# Antibody Fv Design Against the Cyclin-Dependent Kinases Regulatory Subunit

The target is a eukaryotic cyclin-dependent kinases regulatory subunit.

Target sequence: MSQQIIYSDKYSDDEFEYRHVILPKQLAKKLPARLLTETEWRALGVQQSPGWEHYERHDPEPHILLFRRALDHPYATKPPQKGTVAH

Starting Fv, with each chain numbered sequentially: VH: QVQLQESGAGLVKPSETLSLTCGVAGGSISLKVLSWIRQPPGKGLEWIGEILGAVFTTYNPSLKSRVTISVDTSKSQFSLKLSSVTAADTAVYYCARFDPSLNPEDRKFYWGQGTLVTVSS VL: DIQMTQSPSILSASVGDRVTITCRASQSIGKDLAWYQQKPGKAPTLVIYDASNLYSGVPSRFSGTESGTEFTLTISSLQPDDFATYYCQQDYTSTDTFGQGTKLEIK

Predicted structure:
């Protein structure tokens, strides 16, 4: 049986929306101890819309990738407003 | 049933580049850890390095300056180049494939049969 | 780098013996250790993964244990098919490291 990449729900502050992505631990052991570029995390099979950046490492749990995207990005989910949730 | 097969010249002159290719049949090489390991005659196993996702390379520090591992996904192959060889690089060279997404109990480690490369002066 | 020190280098034993092979890591690696068996002219084959788990198809006379940074492979009653060279390997970091091997030979 294979382990899946797990995608969290989004959460936000005044400037960014955030999510974390959980990799299989054996996959994460092979990653460098630095932030990954978009090309790099897409090469791991992480699938998400444009604009996300890997912005922080939590060293005790390197298998958890922390992403953020500016709220003014075209693909970002806007702050709660009537009728803004769709895609 | 994944099968791996090493190929390349079995005899390399000193100071030249050792070049091997591993063909992978019966399974994907995408998102797999693709490794090279060698064993000098009568000695133990030495991990050379590996590549994940065609992007993430890690090399044995003692060989790092001379090693390149690369992937050709269109041919289902990955390759080893070891530059500036000496007699100390004479060994049986193995390629290997490991799927890091499998649970440990389903883990399958596929090794090639090995190929002897002799560095002859 | 994590160094794996294996002992003994050569172990002579008889069929039916209980044998143990030890591998010590230079730092903590949790349970990220595997044991491989290699017969002459053949590629290594997995015996134990995650320090103590028996790989599929491996006889139950093989077992692995760990205590701190010390890892032990045990064969409870040695059979003729078990004479081989054994390697430990750490996979705690991205730079995998093998022990230098233990040759288990017939007394």
């Amino acid at each position: 049986m294979s382990q899946q990449i797990i995608y969290s729900d989004k959460y936000s502050d005044d400037e960014f929306e955030y999510r974390h992505v959980i990799l299989p631990k054996q996959l994460a052991k092979k990653l460098p101890a630095r932030l990954l570029t978009e090309t790099e995390w897409r090469a791991l099979g992480v699938q998400q819309s444009p604009g996300w950046e890997h912005y922080e490492r939590h060293d005790p749990e390197p298998h958890i990738l922390l992403f953020r995207r500016a709220l003014d990005h075209p693909y970002a989910t806007k702050p709660p407003q009537k009728g803004t949730v769709a895609h | 049933q994944v099968q791996l097969q090493e190929s390349g010249a079995g005899l390399v002159k000193p100071s030249e580049t050792l070049s091997l290719t591993c063909g992978v049949a019966g399974g994907s090489i995408s998102l797999k850890v693709l490794s090279w390991i060698r064993q000098p005659p009568g000695k133990g196993l030495e991990w050379i390095g590996e590549i994940l996702g065609a992007v993430f390379t890690t090399y044995n520090p003692s060989l790092k300056s001379r090693v390149t591992i690369s992937v050709d996904t269109s041919k289902s192959q990955f390759s080893l180049k070891l530059s500036s060889v000496t007699a100390a690089d004479t060994a049986v060279y193995y390629c290997a494939r490991f799927d890091p997404s499998l649970n440990p109990e389903d883990r399958k480690f596929y090794w090639g049969q090995g190929t002897l490369v002799t560095v002859s002066s | 780098d994590i160094q794996m020190t294996q002992s003994p280098s050569i172990l002579s034993a008889s069929v039916g013996d209980r044998v143990t092979i030890t591998c010590r890591a230079s730092q903590s690696i949790g349970k990220d250790l595997a044991w491989y068996q290699q017969k002459p002219g053949k590629a290594p084959t997995l015996v134990i993964y995650d320090a103590s788990n028996l790989y599929s198809g491996v006889p139950s006379r093989f077992s692995g244990t760990e205590s701190g940074t010390e890892f032990t492979l045990t064969i409870s009653s040695l059979q003729p098919d078990d004479f081989a060279t054994y390697y430990c390997q750490q996979d705690y970091t991205s730079t995998d490291t093998f022990g230098q091997g233990t040759k288990l030979e017939i007394k």

All structures and outcomes described here are computed from models of the interface, and none is measured.

## The heavy CDR-H2 and light CDR-L3 loops

The first trial puts glutamine in place of heavy Phe56, whose ring extends from CDR-H2 to lie against target Leu31, Pro32, Leu36, Glu40 and Leu44. The calculation disfavors the edit, so the starting design remains the current lead. The model cannot place the variant reliably, and no new contacts can be described. A polar amide is probably a poor substitute for an aromatic ring on this largely nonpolar patch.

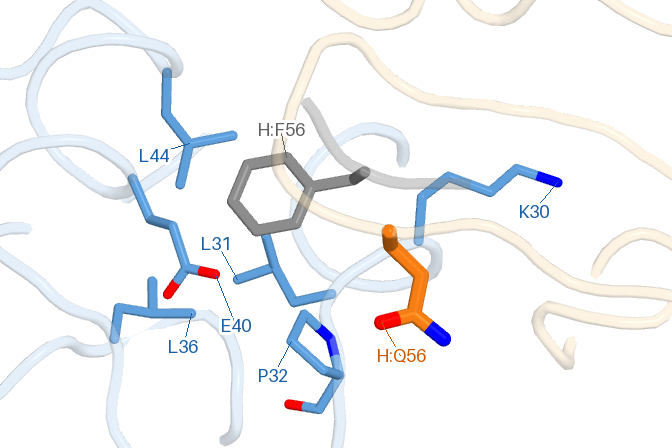
Glutamine (orange) in place of heavy Phe56 (gray), with target residues in blue, including Leu31, Pro32, Leu36 and Leu44. The close-ups each come from a single predicted structure, whose polar contacts are dashed; only those that persist from model to model count as bonds in the text.

Asparagine in place of light Asp91 alters a CDR-L3 residue that only grazes target Gln26 and Lys29. Predicted affinity is essentially unchanged, and the edit is not kept. The asparagine still brushes Lys29, which suggests that the negative charge contributes little at such a marginal contact.

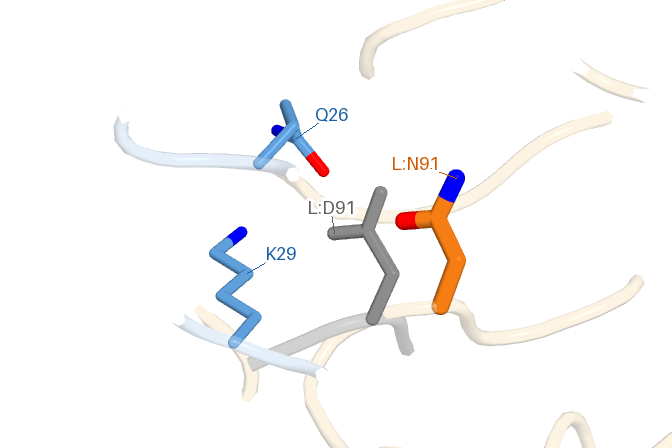
Asparagine in place of light Asp91, near target Gln26 and Lys29.

## CDR-H3 and the surrounding contacts

The next trial pairs aspartate in place of heavy Ser101 with tyrosine in place of heavy Asn103, both in CDR-H3. The old residues form main-chain hydrogen bonds with target Gln3 and Met1, respectively, and the asparagine also bonds to Gln3. By the model, the variant is about as likely to bind as the current lead, which stays. Both main-chain bonds persist, heavy Asp101 bonds to target Ser2, and heavy Tyr103 rests against target Met1 and Gln3. Between them, heavy Leu102 also gains contacts with Met1 and Gln3. Chain ends are often mobile, so extra contacts there may be worth little.

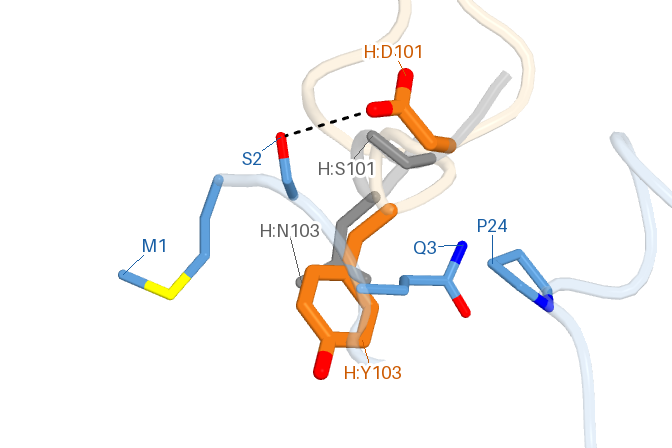
Aspartate in place of heavy Ser101 and tyrosine in place of heavy Asn103, with target Met1, Ser2, Gln3 and Pro24.

Tyrosine in place of heavy Leu102 changes a CDR-H3 side chain that touches only target Ser2. This edit is expected to enhance affinity, and the variant becomes the current lead. The Fv settles into a different pose, with the ring against target Gln4, Ile6, Ile22, Leu23 and Pro24 and hydrogen bonds to the backbone of Ile22 and Leu23. Heavy Leu31 gains contact with target Ile5, Pro24 and Leu27, while heavy Ser101 and Asn103 give up their bonds to target Met1 and Gln3. Tyrosine plausibly suits this site because its ring covers nonpolar surface while its hydroxyl pairs with exposed backbone.

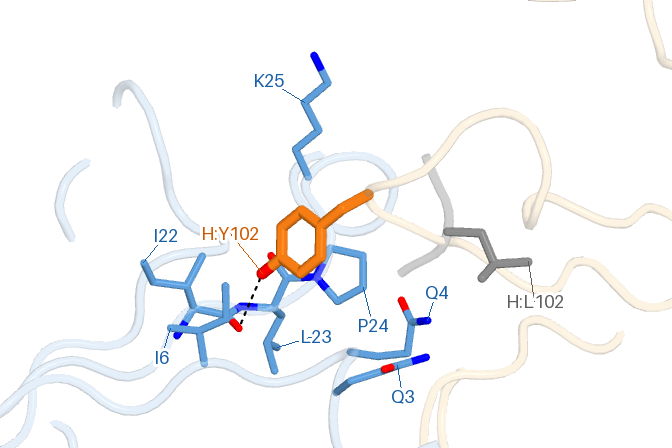
Tyrosine in place of heavy Leu102 beside target Gln4, Ile6, Ile22, Leu23 and Pro24, with the old binder overlaid on the new pose.

Phenylalanine in place of heavy Gly53 is then combined with histidine in place of heavy Tyr102. The glycine, in CDR-H2, scarcely reaches target Ala43 and Leu44, while the tyrosine occupies the site just described. The calculation shows no clear preference, and neither edit is carried forward. Heavy Phe53 meets target Leu27 and Leu44, and heavy His102 covers the same residues as the tyrosine while bonding to the backbone of target Gln4 and Ile22. Heavy Glu50 gains packing against target Lys30, but heavy Leu31 loses its recently acquired contacts. These gains and losses may cancel.

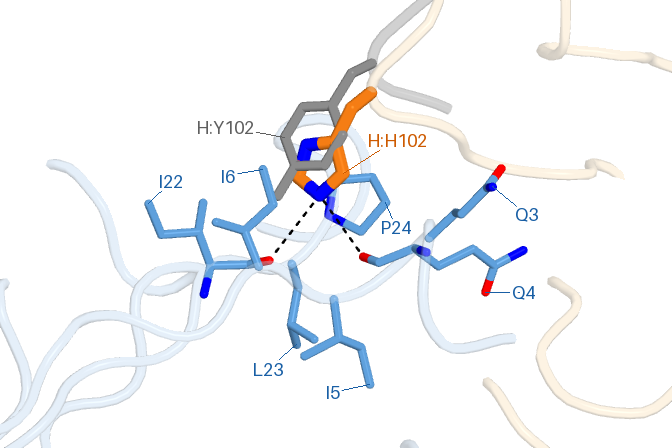
Histidine in place of heavy Tyr102, with target Gln4, Ile6, Ile22, Leu23 and Pro24.

Another trial introduces tyrosine in place of heavy Gly53, beside target Ala43 and Leu44, and tyrosine in place of light Asp32, a CDR-L1 residue that forms a salt bridge with target Lys29. The variant is less likely to bind, by the model, and is set aside. Heavy Tyr53 lies against target Leu27 and Leu44, light Tyr32 finds no lasting partner, and heavy Leu31 again loses target Ile5, Pro24 and Leu27. The missing salt bridge is a plausible cause, although the two edits are not tested separately.

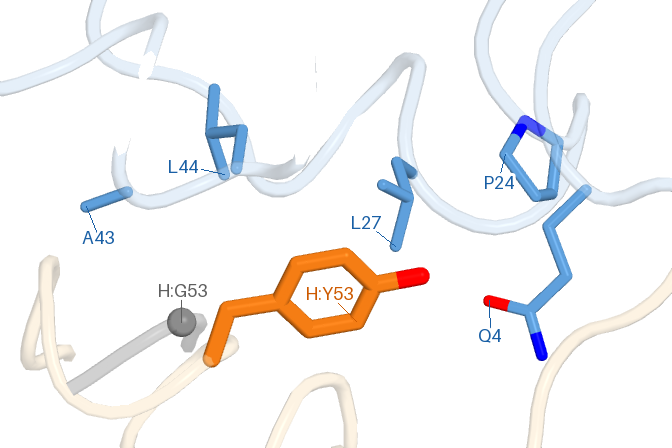
Tyrosine in place of heavy Gly53, with target Leu27, Ala43 and Leu44.

Phenylalanine in place of heavy Tyr102 comes next, together with glycine in place of heavy Arg107. The tyrosine bonds to the backbone of target Ile22 and Leu23, and the arginine, also in CDR-H3, leans on target Gln26. The pair is strongly disfavored by the calculation, and the current lead stands. The pose changes, leaving heavy Phe102 in faint contact with target Met1 and Gln3 and heavy Gly107 with no stable partner. Heavy Leu31 trades target Ile5, Pro24 and Leu27 for Gly45, while heavy Glu50 and light Asp96 gain interactions with target Lys30. Removing the hydroxyl may release the ring, and glycine may loosen the loop, but neither effect is isolated.

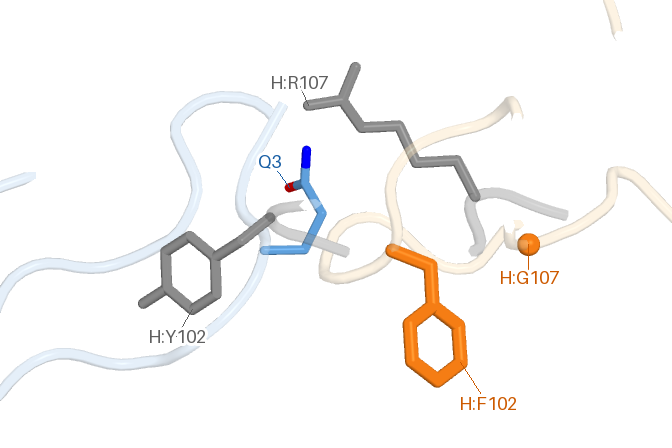
Phenylalanine in place of heavy Tyr102 and glycine in place of heavy Arg107, with target Gln3 and the old binder overlaid on the new pose.

Tyrosine in place of heavy Arg107 is a single edit at the same contact with target Gln26. The calculation favors it, and it joins the current lead. The new side chain both lies against Gln26 and hydrogen-bonds to it. Heavy Tyr102 also adjusts, gaining hydrogen bonds with target Gln3 and Ile6 while losing its packing on Gln4 and its bond to Leu23. A rigid ring with a polar tip probably complements the glutamine better than a flexible, charged chain does.

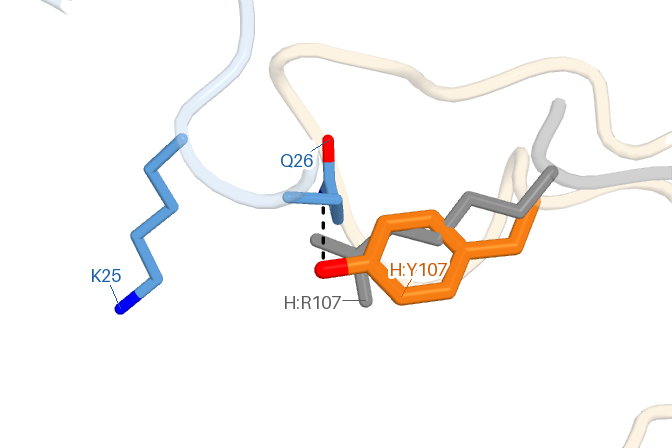
Tyrosine in place of heavy Arg107, with target Lys25 and Gln26.

## The surfaces around target Leu44 and Lys29

Isoleucine in place of heavy Ser30 is tried with serine in place of heavy Gly53. Ser30, in CDR-H1, bonds to the backbone of target Ala43 and touches Leu44, whereas the glycine only skims both. Together the edits are expected to enhance affinity, and both enter the current lead. The hydrogen bond disappears, and each new side chain rests on Leu44. Closer coverage of this leucine may outweigh the lost bond, though the credit cannot be assigned to either edit alone.

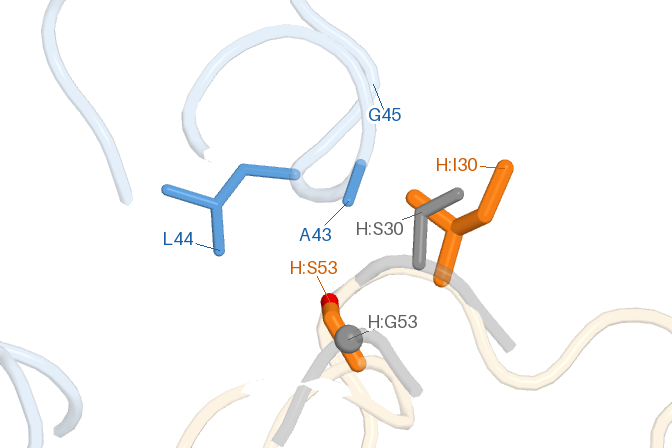
Isoleucine in place of heavy Ser30 and serine in place of heavy Gly53, with target Ala43, Leu44 and Gly45.

In CDR-L3, asparagine in place of light Ser94 changes a residue at the fringe of target Lys29. The model finds binding about equally likely, and the serine stays. Asparagine makes the same glancing contact, so the exchange of polar groups apparently matters little.

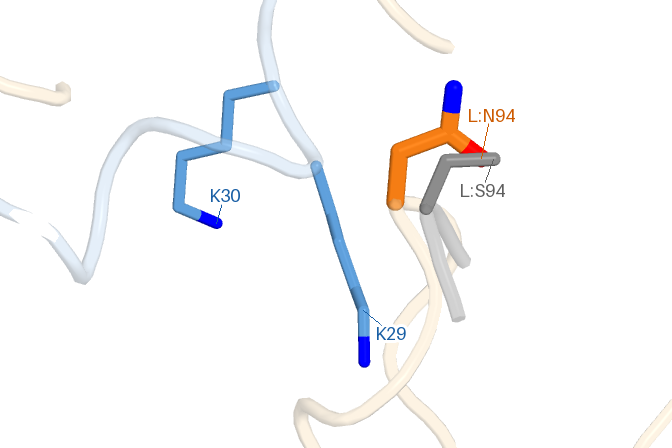
Asparagine in place of light Ser94, near target Lys29 and Lys30.

Leucine in place of heavy Ile30 moves the branch point of a side chain that sits on target Leu44. The edit is expected to reduce affinity and is dropped. Leucine keeps that contact and also reaches target Gly45, so the contacts alone do not explain the result. Isoleucine's branching close to the backbone may fit the site or support the loop better.

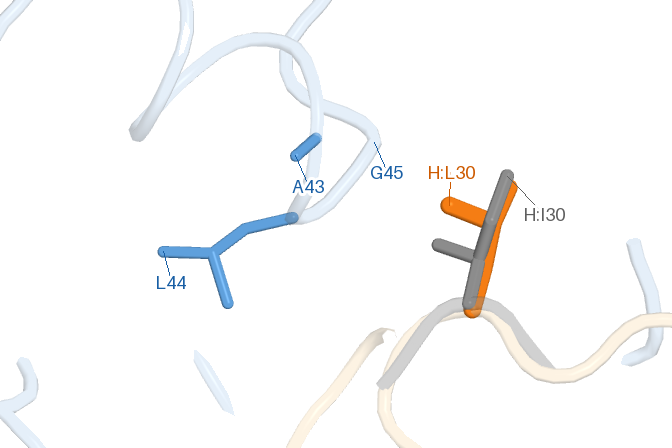
Leucine in place of heavy Ile30, with target Ala43, Leu44 and Gly45.

At the adjacent CDR-H1 position, tryptophan in place of heavy Leu31 enlarges a residue that contacts target Ile5, Leu27 and Leu44. The calculation disfavors this variant, and the leucine is retained. Tryptophan keeps those partners, adds target Gln3 and Pro24, and bonds to the Leu44 backbone. Heavy Phe56 also gains target Leu31, and light Asp96 forms a salt bridge with target Lys30. However, heavy Ser53 leaves target Leu44, and heavy Ser101 and Tyr107 lose their hydrogen bonds to target Gln26. The bulky ring seems to gain its contacts at the expense of more useful ones.

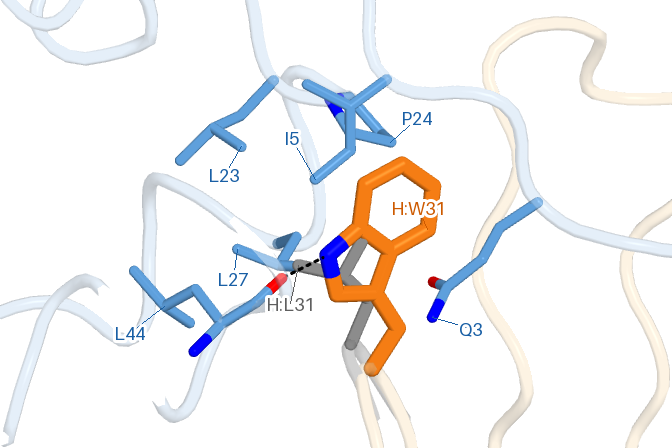
Tryptophan in place of heavy Leu31, with target Gln3, Ile5, Pro24, Leu27 and Leu44.

## The CDR-H3 tip and the rim of the interface

Histidine in place of heavy Tyr102 is now tested alone. In the current lead, the tyrosine covers target Ile6, Ile22, Leu23 and Pro24 and bonds to the Ile22 backbone. Expected affinity is about the same, so tyrosine remains. Histidine preserves the packing and also contacts target Gln4, hydrogen-bonding to its backbone. A different aromatic ring that can donate a hydrogen bond thus appears to serve comparably.

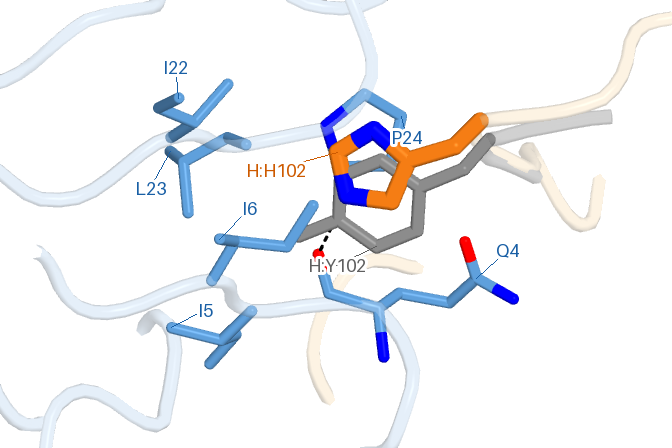
Histidine in place of heavy Tyr102, among target Gln4, Ile5, Ile6, Ile22, Leu23 and Pro24.

Methionine in place of heavy Tyr102 brings a flexible, nonpolar chain to the position that engages target Ile6 and Ile22 through Pro24. By the model, this variant is far less likely to bind, and it is not adopted. The methionine touches only target Met1, and heavy Ser53 loses target Leu44. Like the original leucine, it lies by the target's N-terminus, which suggests that hydrophobicity alone cannot hold this residue in the tyrosine's site.

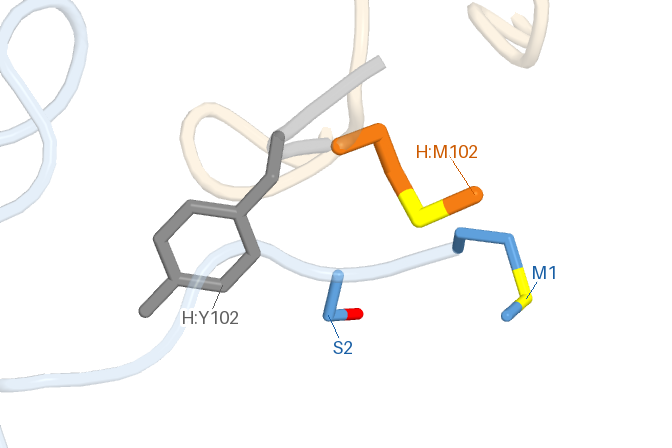
Methionine in place of heavy Tyr102 near target Met1 and Ser2, with the old binder overlaid on the new pose.

Phenylalanine in place of heavy Ile30 returns to the CDR-H1 contact with target Leu44. A reduction in affinity is expected, and the current lead is unchanged. The ring rests on target Ala43 instead of Leu44. Taken with the leucine variant, this suggests that the position depends on shape more than on nonpolar bulk.

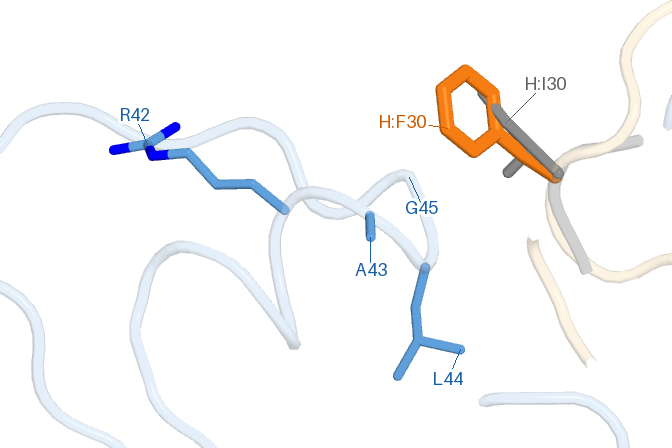
Phenylalanine in place of heavy Ile30, with target Arg42, Ala43, Leu44 and Gly45.

Glutamate in place of light Thr93 adds a negative charge at a CDR-L3 position that hardly meets target Lys29. The calculation is indifferent, and threonine is kept. The glutamate remains marginal and forms no salt bridge, presumably because it is not positioned to pair with the lysine.

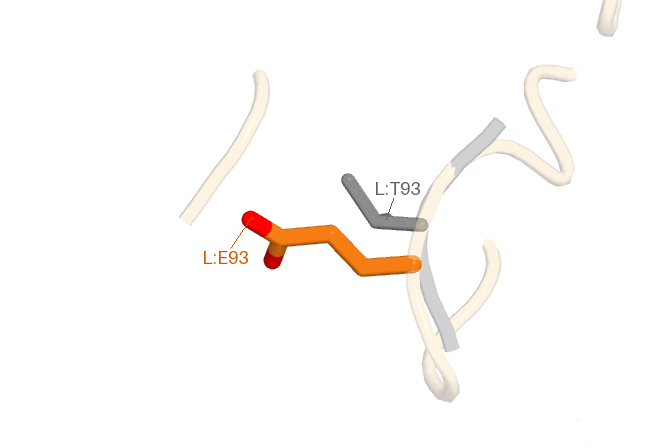
Glutamate in place of light Thr93, with no target residue near enough to be drawn.

Leucine in place of heavy Ser101 alters a CDR-H3 residue whose backbone hydrogen-bonds to target Gln26. The edit is expected to reduce affinity greatly and is discarded. In a shifted pose, the leucine contacts target Gln3, Pro24 and Leu27, and the Gln26 bond is gone. CDR-H2 gains contacts with target Leu31, Glu40 and Ala43, but heavy Ile30 loses target Leu44, and heavy Leu31 loses target Ile5 and Leu27. The larger nonpolar side chain may compete with CDR-H1 for the same surface.

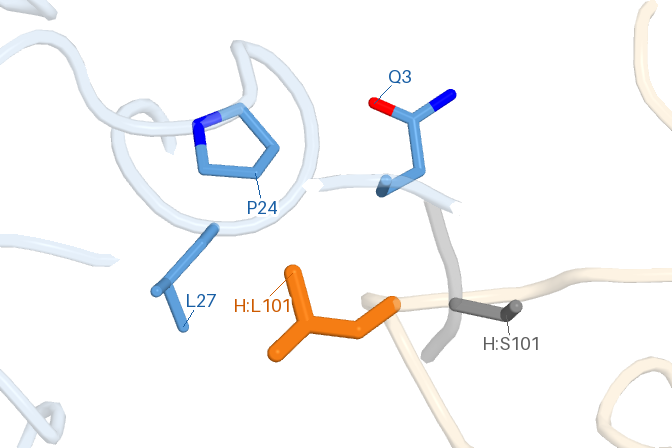
Leucine in place of heavy Ser101 beside target Gln3, Pro24 and Leu27, with the old binder overlaid on the new pose.

## The interface as a whole

The best design overall carries isoleucine in place of heavy Ser30, serine in place of heavy Gly53, tyrosine in place of heavy Leu102 and tyrosine in place of heavy Arg107, with the light chain unchanged. The calculation strongly favors it over the starting design, and its interface is predicted with confidence.

Final Fv: VH: QVQLQESGAGLVKPSETLSLTCGVAGGSIILKVLSWIRQPPGKGLEWIGEILSAVFTTYNPSLKSRVTISVDTSKSQFSLKLSSVTAADTAVYYCARFDPSYNPEDYKFYWGQGTLVTVSS VL: DIQMTQSPSILSASVGDRVTITCRASQSIGKDLAWYQQKPGKAPTLVIYDASNLYSGVPSRFSGTESGTEFTLTISSLQPDDFATYYCQQDYTSTDTFGQGTKLEIK

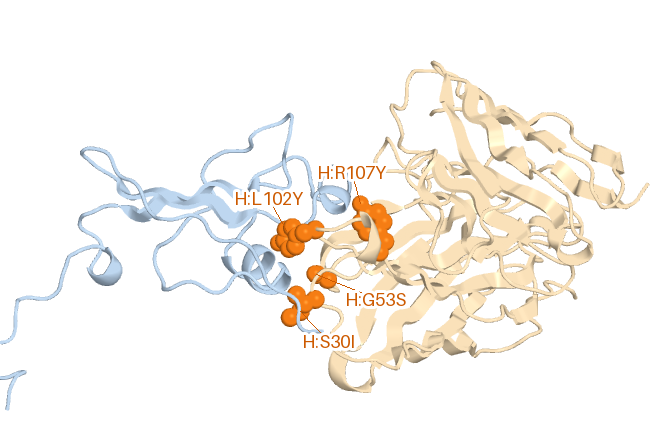
The final complex, with the target in pale blue, the binder in pale orange and the side chains that differ from the start as orange spheres.

The predictions favor an aromatic hydrogen-bond donor, tyrosine or histidine, at heavy position 102, where it covers target Ile6 and Ile22 through Pro24 and bonds to nearby backbone. They also favor hydrogen bonds to target Gln26 from heavy Tyr107 and from the backbone of heavy Ser101. Around target Leu27 and Leu44, the preferred surface is closely fitted and mostly nonpolar, built from heavy Ile30, Leu31, Leu52 and Phe56 together with the small Ser53. Acidic side chains at heavy position 50 and light position 32 supply salt bridges to target Lys30 and Lys29, respectively, although neither is tested alone.

Polar exchanges in light CDR-L3 and added contacts at the target's N-terminus bring little predicted benefit. The edits to avoid, by the model, are glutamine at heavy 56, an aliphatic chain at heavy 102, leucine or phenylalanine at heavy 30, and added nonpolar bulk at heavy 31 or 101, where a larger side chain touches more of the target but costs its neighbors their contacts.